# Tuning an antibody Fv against a glutathione S-transferase domain protein

The target was a glutathione S-transferase domain protein. Its binding site consisted mostly of loops, with short stretches of helix and strand, and mixed aromatic and proline surfaces with charged side chains.

Target sequence: MAEPIFHCSLLTDWQAAQAAGEYTISTRGRTLAQEGFIHASYAGQVDGVRRRFYADVTEPMVLLRIDPDRLGVPVVPESPPGVDELFPHIYGPVPVTAVVAVTELDPM

Starting Fv: VH: EVTLKESGPALVKPTQTLTLTCTFSGFSLSYTRIAAGWIRQPPGKALEWLANIMVFGDKNYNPSLKNRLTISKDTSKNQVVLTMTNMDPVDTATYYCARIMERLFDVWGQGTMVTVSS VL: DIQMTQSPSSLSASVGDRVTITCLASEDIDGRLAWYQQKPGKAPKLLIYAADILLSGVPSRFSGSGSGTDYTLTISSLQPEDFATYYCQQAHSDPTTFGGGTKVEIK

All structures and outcomes here were computational predictions, with no experimental check. HC and LC mark the binder's heavy and light chains, and numbering runs sequentially along each chain rather than following an antibody scheme. Each variant was made from, and compared with, the best design up to that point, called the parent sequence.

## CDR-H1 and the neighboring loops

The first variant was HC R33W/R103T. HC R33, in CDR-H1, lay against target V76 and Y91 and formed a salt bridge with target E78, while HC R103, in CDR-H3, rested against target R30 despite their shared charge. Predicted affinity fell, and the Fv could not be placed reliably. Losing the salt bridge may have contributed, but the two changes could not be separated.

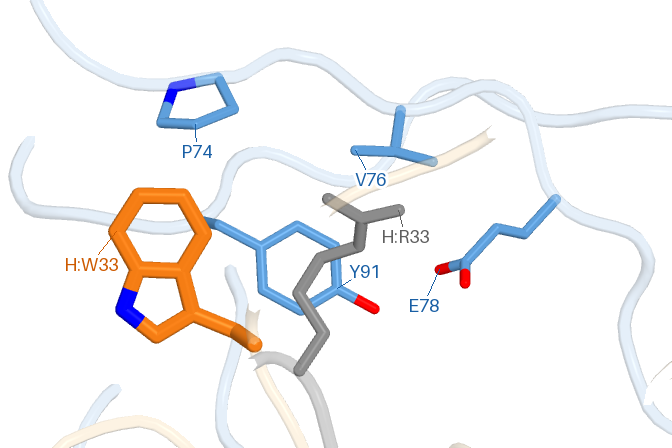
HC R33W, with the old side chain in gray, the new one in orange, and target P74, V76, E78 and Y91 in blue. Throughout, dashed lines are the polar contacts of just the one model drawn; the text counts only contacts that most of the models share.

Next came HC R33K/F56R/D106L with LC H92Y. Besides HC R33, this altered HC F56, which covered target L32, G36 and Y91, HC D106, which met target P81, and LC H92, which grazed target R30. The set was computed to be unfavorable and left the binding geometry uncertain. Keeping a positive charge at HC 33 was not enough in this combination.

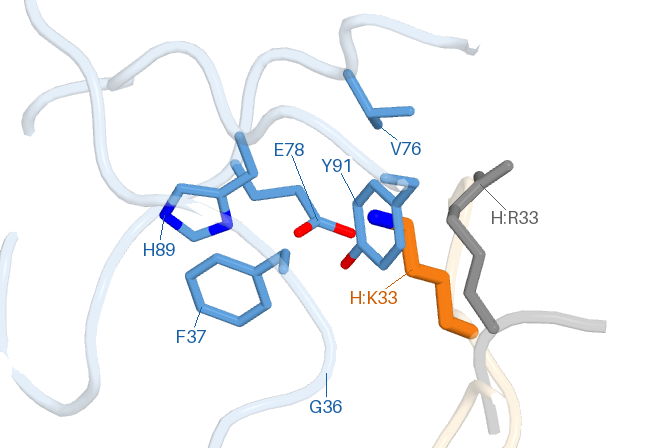
HC R33K, overlaid on the parent pose, near target F37, V76, E78 and Y91.

LC D94N removed the charge from a CDR-L3 aspartate that only brushed target Q34. The change was expected to hurt. No dependable complex emerged, and so faint a contact did not explain the loss.

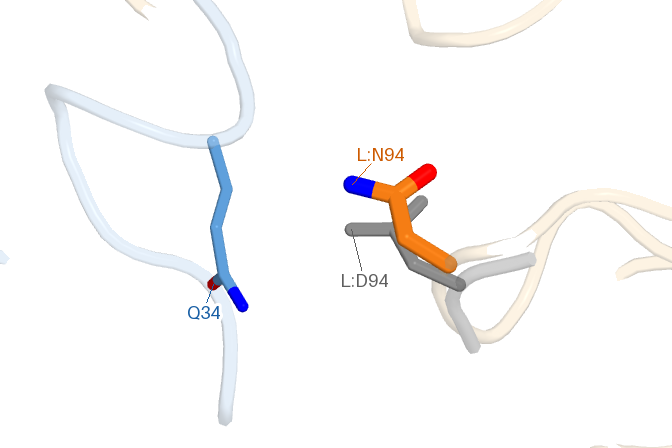
LC D94N beside target Q34.

HC R33S/F56Y shortened the arginine that paired with target E78 and added a hydroxyl to the ring lying over target L32, G36 and Y91. Predicted affinity fell, with the new contacts unresolved. Both original residues met target Y91, so either change might have disturbed that patch.

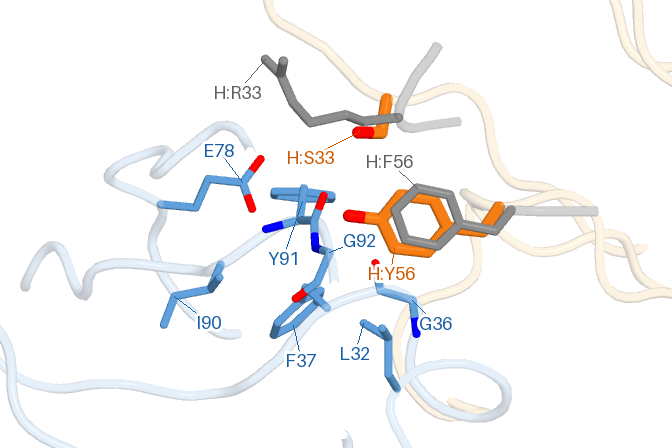
HC R33S/F56Y, superimposed on the parent pose, with target L32, G36, E78 and Y91.

## CDR-H3

HC R103E reversed the charge of the arginine lying against target R30. It was computed to be unfavorable, and no trustworthy binding mode was found. Charge alone would have suggested a gain. Arginines can stack through their flat guanidinium groups, however, so the original pairing may have been useful, or HC R103 may have supported the loop's shape.

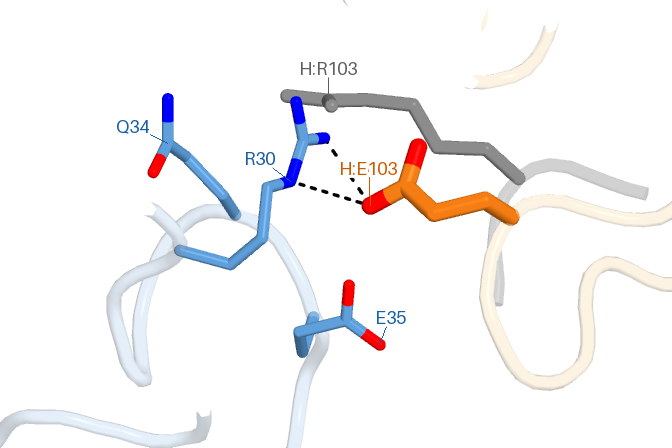
HC R103E near target R30, Q34 and E35.

HC M101Y replaced a methionine that touched target F37 and P81. Predicted affinity rose, and the change entered the parent sequence. The tyrosine kept those contacts and also reached target P80 and H89. Elsewhere, HC E102 gained a hydrogen bond to target H39, and LC Y49 settled against target P81. A broad, rigid ring probably suited this cluster of aromatic and proline rings better than a flexible chain did.

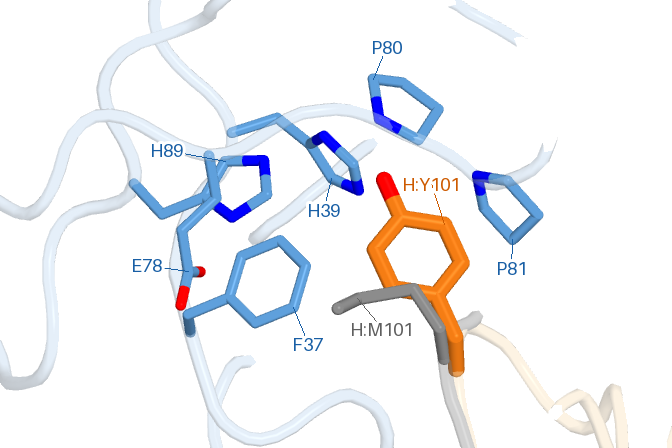
HC M101Y among target F37, H39, P80, P81 and H89.

## CDR-L1 and the patch around target Y91

LC D30Y put an aromatic ring in place of a CDR-L1 aspartate at the fringe of target R28. This was expected to hurt, and the Fv's placement was uncertain. A carboxylate near an arginine can offer attraction even without close contact, which may be what tyrosine gave up.

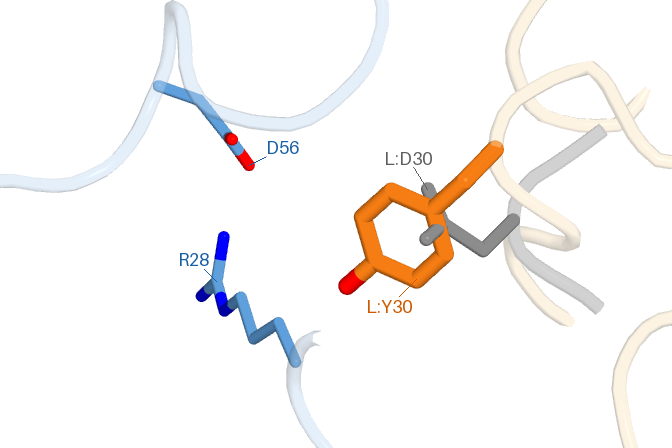
LC D30Y with target R28 and D56.

HC R33W was then tried alone. In the parent sequence, the arginine paired with target E78 and leaned on target Y91. Predicted affinity fell sharply. There was no reliable structure to inspect, but this time the loss belonged to one change. A bulky, neutral indole was presumably a poor substitute for a long, flexible, positive side chain.

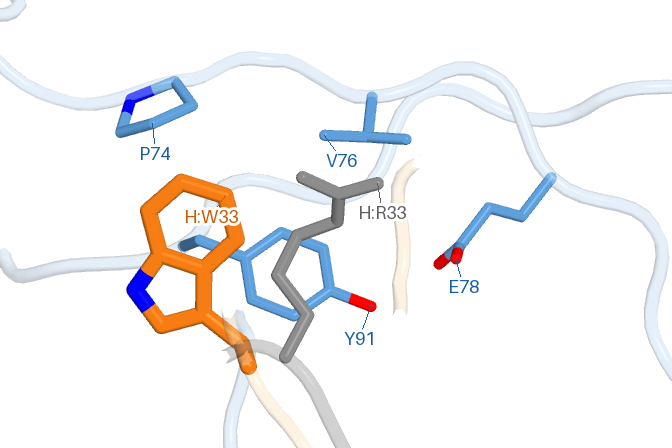
HC R33W beside target V76, E78 and Y91.

HC V55Q altered a CDR-H2 valine nestled against target G36 and Y91. The result was computed to be strongly unfavorable, without a well-defined complex. Glycine lets a neighbor approach the backbone closely, so a compact nonpolar side chain likely fitted where a longer, polar one did not.

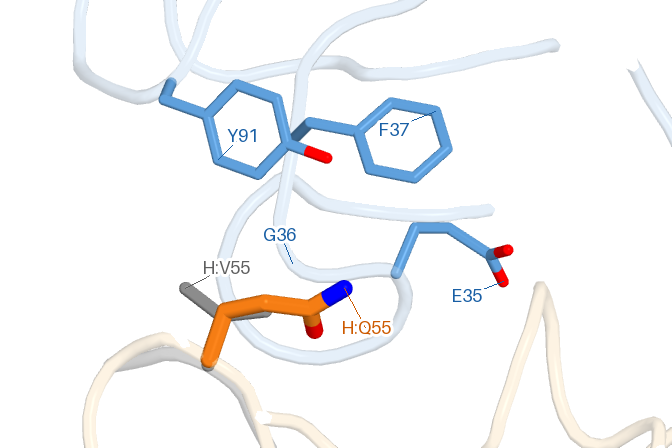
HC V55Q near target E35, G36, F37 and Y91.

## CDR-L2 and the target's proline loop

LC L54F enlarged a CDR-L2 leucine that made only glancing contact with target G82. The change was expected to help and was carried forward. Phenylalanine stayed just as peripheral, and HC M54 lost its contacts with target Q34 and E35. The contacts did not account for the gain.

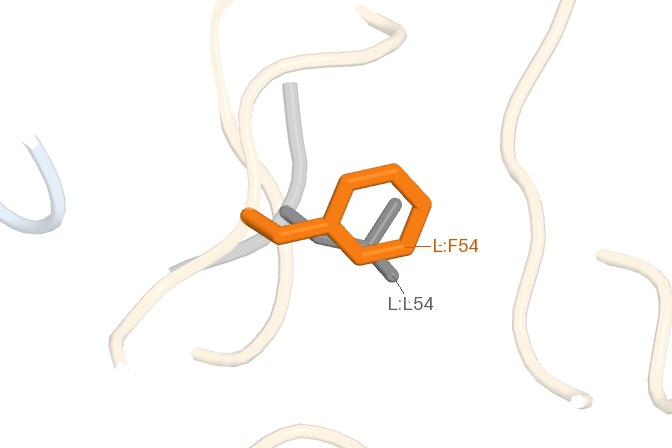
LC L54F, with no target residue close enough to be drawn.

HC R33V was combined with LC I53W. By now the arginine contacted only target Y91, while the isoleucine lay along target R52. Predicted affinity fell steeply, and the binding mode was unresolved. Valine may have lacked reach, or tryptophan may have been too large, but neither effect was isolated.

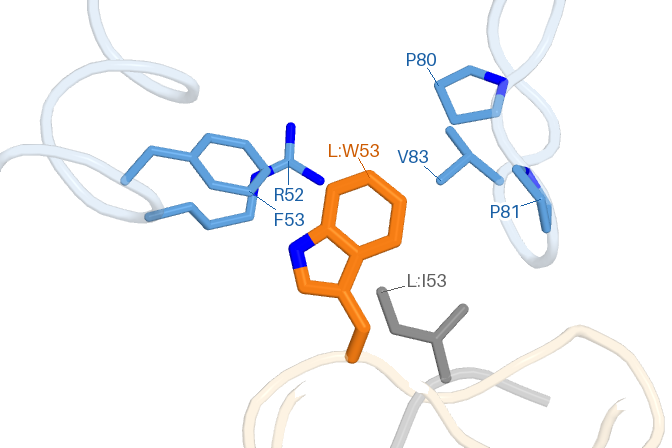
LC I53W with target R52, F53, P81 and V83.

Another variant joined HC Y31T/L104I with LC Y49W/H92Y. Neither HC residue had a consistent target contact. LC Y49, a framework residue, rested on target P81 and hydrogen-bonded to its backbone, while LC H92 made a backbone hydrogen bond to target R30. The set was computed to be favorable, and all four changes were kept.

LC W49 preserved the hydrogen bond and covered both target P80 and P81. HC I104 skimmed target P81, HC T31 still had no lasting contact, and LC Y92 only grazed target R30. LC D30 also gained a salt bridge with target R28, and HC M54 met target E35. A larger ring over the prolines was a plausible contributor, though the credit belonged to the group.

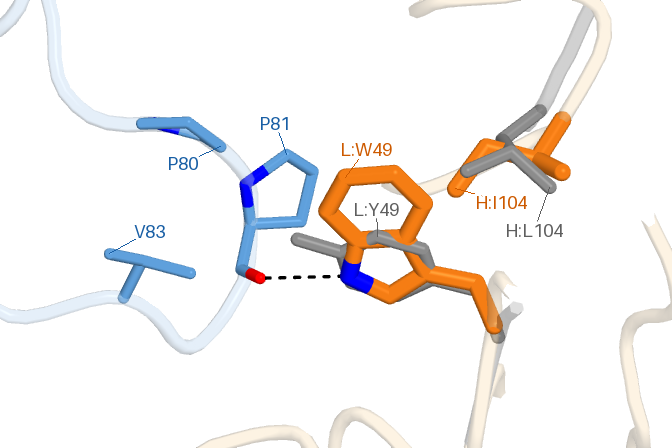
LC Y49W and HC L104I around target P80, P81 and V83.

HC G57D with LC S56H changed a glycine without a stable target contact and a serine at the edge of target G82. Predicted affinity rose, so both joined the parent sequence. The histidine lay against target G82 and hydrogen-bonded to target D84. HC D57 found no regular partner, and HC M54 lost its contact with target E35. Histidine's longer reach seemed the likelier explanation, although it was not tested alone.

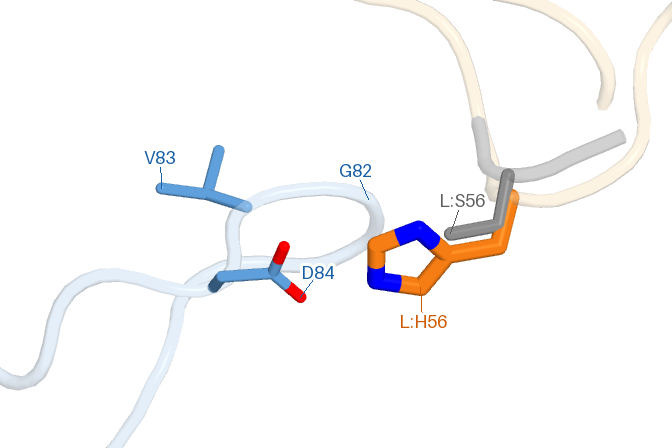
LC S56H beside target G82, V83 and D84.

## CDR-H2, with CDR-H3 and CDR-L2

HC D58Y replaced an aspartate that sat against target A33. Predicted affinity was essentially unchanged, and the parent sequence kept the aspartate. Tyrosine reached target Q34 as well as A33, but the extra contact apparently brought no net benefit.

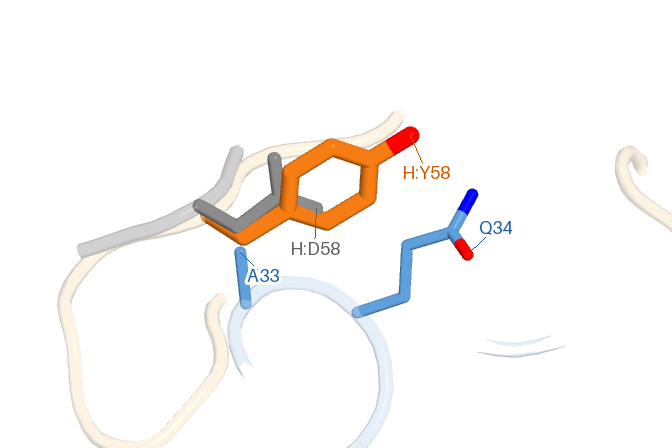
HC D58Y next to target A33 and Q34.

HC F56S/R103K removed the ring covering target L32, G36 and Y91 and swapped the arginine beside target R30 for lysine. The pair was expected to hurt badly. Lysine retained the contact with target R30, but serine had no steady hold on the target. HC V55 lost target G36 and HC D58 lost target A33.

Some charge interactions looked better: LC R32 gained a salt bridge with target E35, and LC D30 no longer sat close to the like-charged target D56. The loss of CDR-H2 packing probably outweighed these, though a cost from lysine could not be excluded.

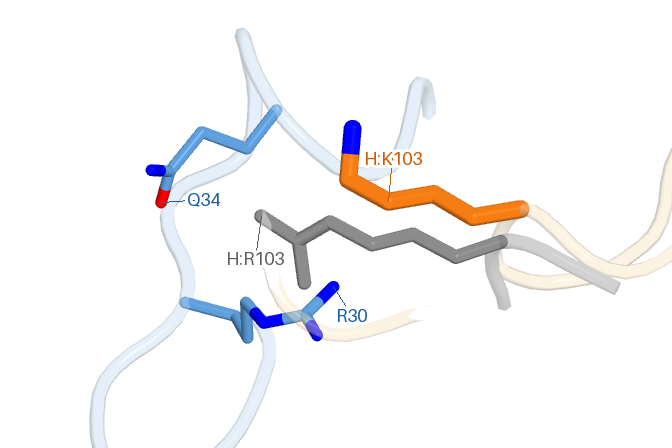
HC R103K near target R30 and Q34.

HC D57L was paired with LC I53F. The aspartate had no persistent target contact, and the isoleucine touched target R52. This variant was computed to be strongly unfavorable, even though the new phenylalanine contacted target R52, F53 and V83. HC L57 remained unengaged. The contacts did not explain the drop, which might have come from crowding at LC 53 or from an exposed leucine at HC 57.

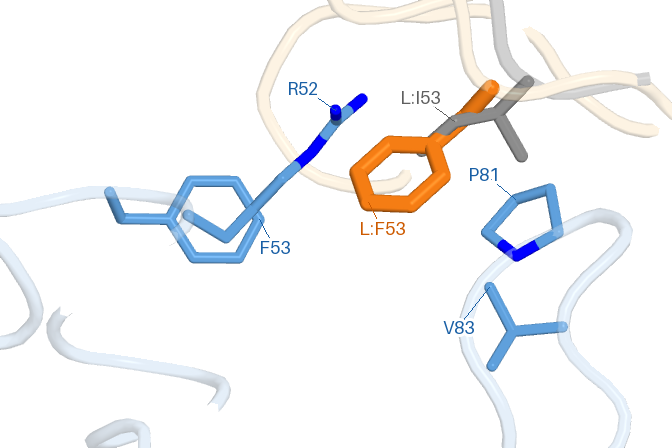
LC I53F among target R52, F53, P81 and V83.

HC V55Y with LC I53E changed the valine against target G36 and Y91 and the isoleucine against target R52. Predicted affinity fell a long way, and the complex was too uncertain to show whether glutamate paired with target R52. As with the earlier variants at these positions, the result was consistent with a preference for compact, branched, nonpolar side chains.

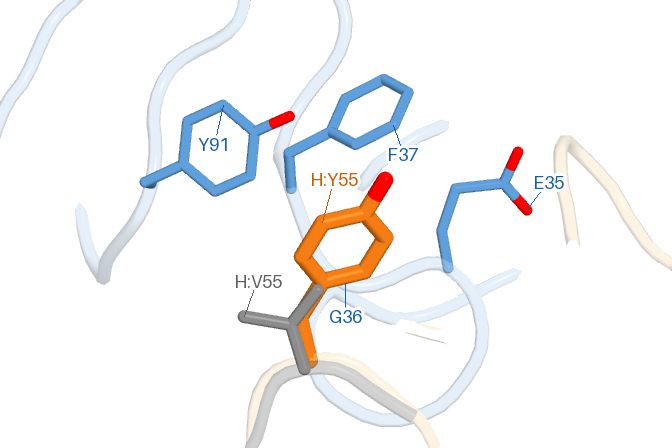
HC V55Y, laid onto the parent pose, with target E35, G36, F37 and Y91.

HC F56V/Y101L put aliphatic side chains in place of two rings, one over target L32, G36 and Y91 and the other against target F37, P80, P81 and H89. The combination was expected to hurt severely. Valine touched only target L32 and A33, and leucine only target P81. HC I104 moved against target P81, but HC E102 lost its packing with target H39. The smaller side chains probably could not span the surfaces that the rings had covered.

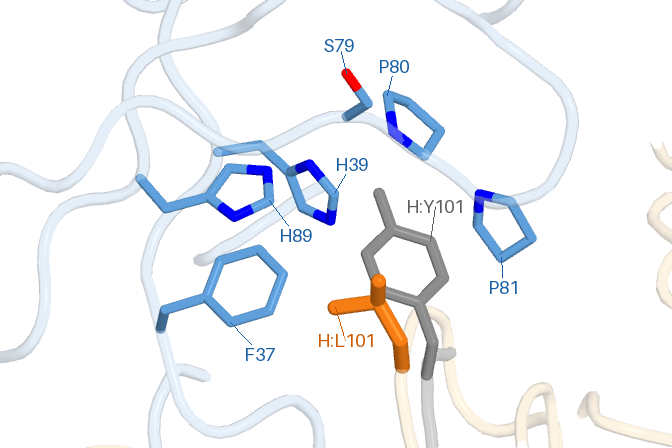
HC Y101L with target F37, H39, P80, P81 and H89.

## The interface as a whole

The best design carried HC Y31T/G57D/M101Y/L104I and LC Y49W/L54F/S56H/H92Y. It was computed to be far more favorable than the start, and its interface was predicted with confidence.

Final Fv: VH: EVTLKESGPALVKPTQTLTLTCTFSGFSLSTTRIAAGWIRQPPGKALEWLANIMVFDDKNYNPSLKNRLTISKDTSKNQVVLTMTNMDPVDTATYYCARIYERIFDVWGQGTMVTVSS VL: DIQMTQSPSSLSASVGDRVTITCLASEDIDGRLAWYQQKPGKAPKLLIWAADIFLHGVPSRFSGSGSGTDYTLTISSLQPEDFATYYCQQAYSDPTTFGGGTKVEIK

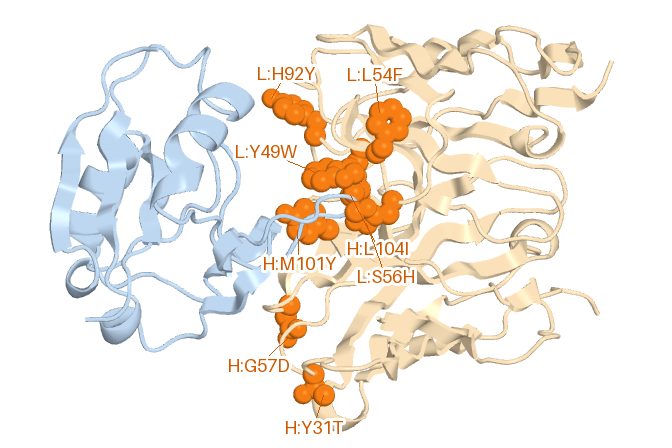
The final complex, with the target in pale blue, the binder in pale orange, and side chains that differ from the start as orange spheres.

The predictions favored aromatic side chains around target P80 and P81. Tyrosine at HC 101, which also reached target F37 and H89, had the clearest support. Tryptophan at LC 49 and a histidine at LC 56 that hydrogen-bonded to target D84 were supported only in combination with other changes. Phenylalanine at LC 54 was favorable alone, for no evident structural reason.

Around target G36 and Y91, the predictions favored arginine at HC 33, compact valine at HC 55 and phenylalanine at HC 56. Target R52 was best served by isoleucine at LC 53 alongside a salt bridge from LC D52, and target R28 by aspartate at LC 30.

They argued against enlarging HC 55, putting tryptophan at HC 33 or replacing LC D94 with asparagine. Combined variants also warned against removing the rings at HC 56 and 101, or making LC 53 bulky or acidic. Extra contacts and opposite charges were not enough to justify a change: even beside target R30, the predictions favored keeping HC R103.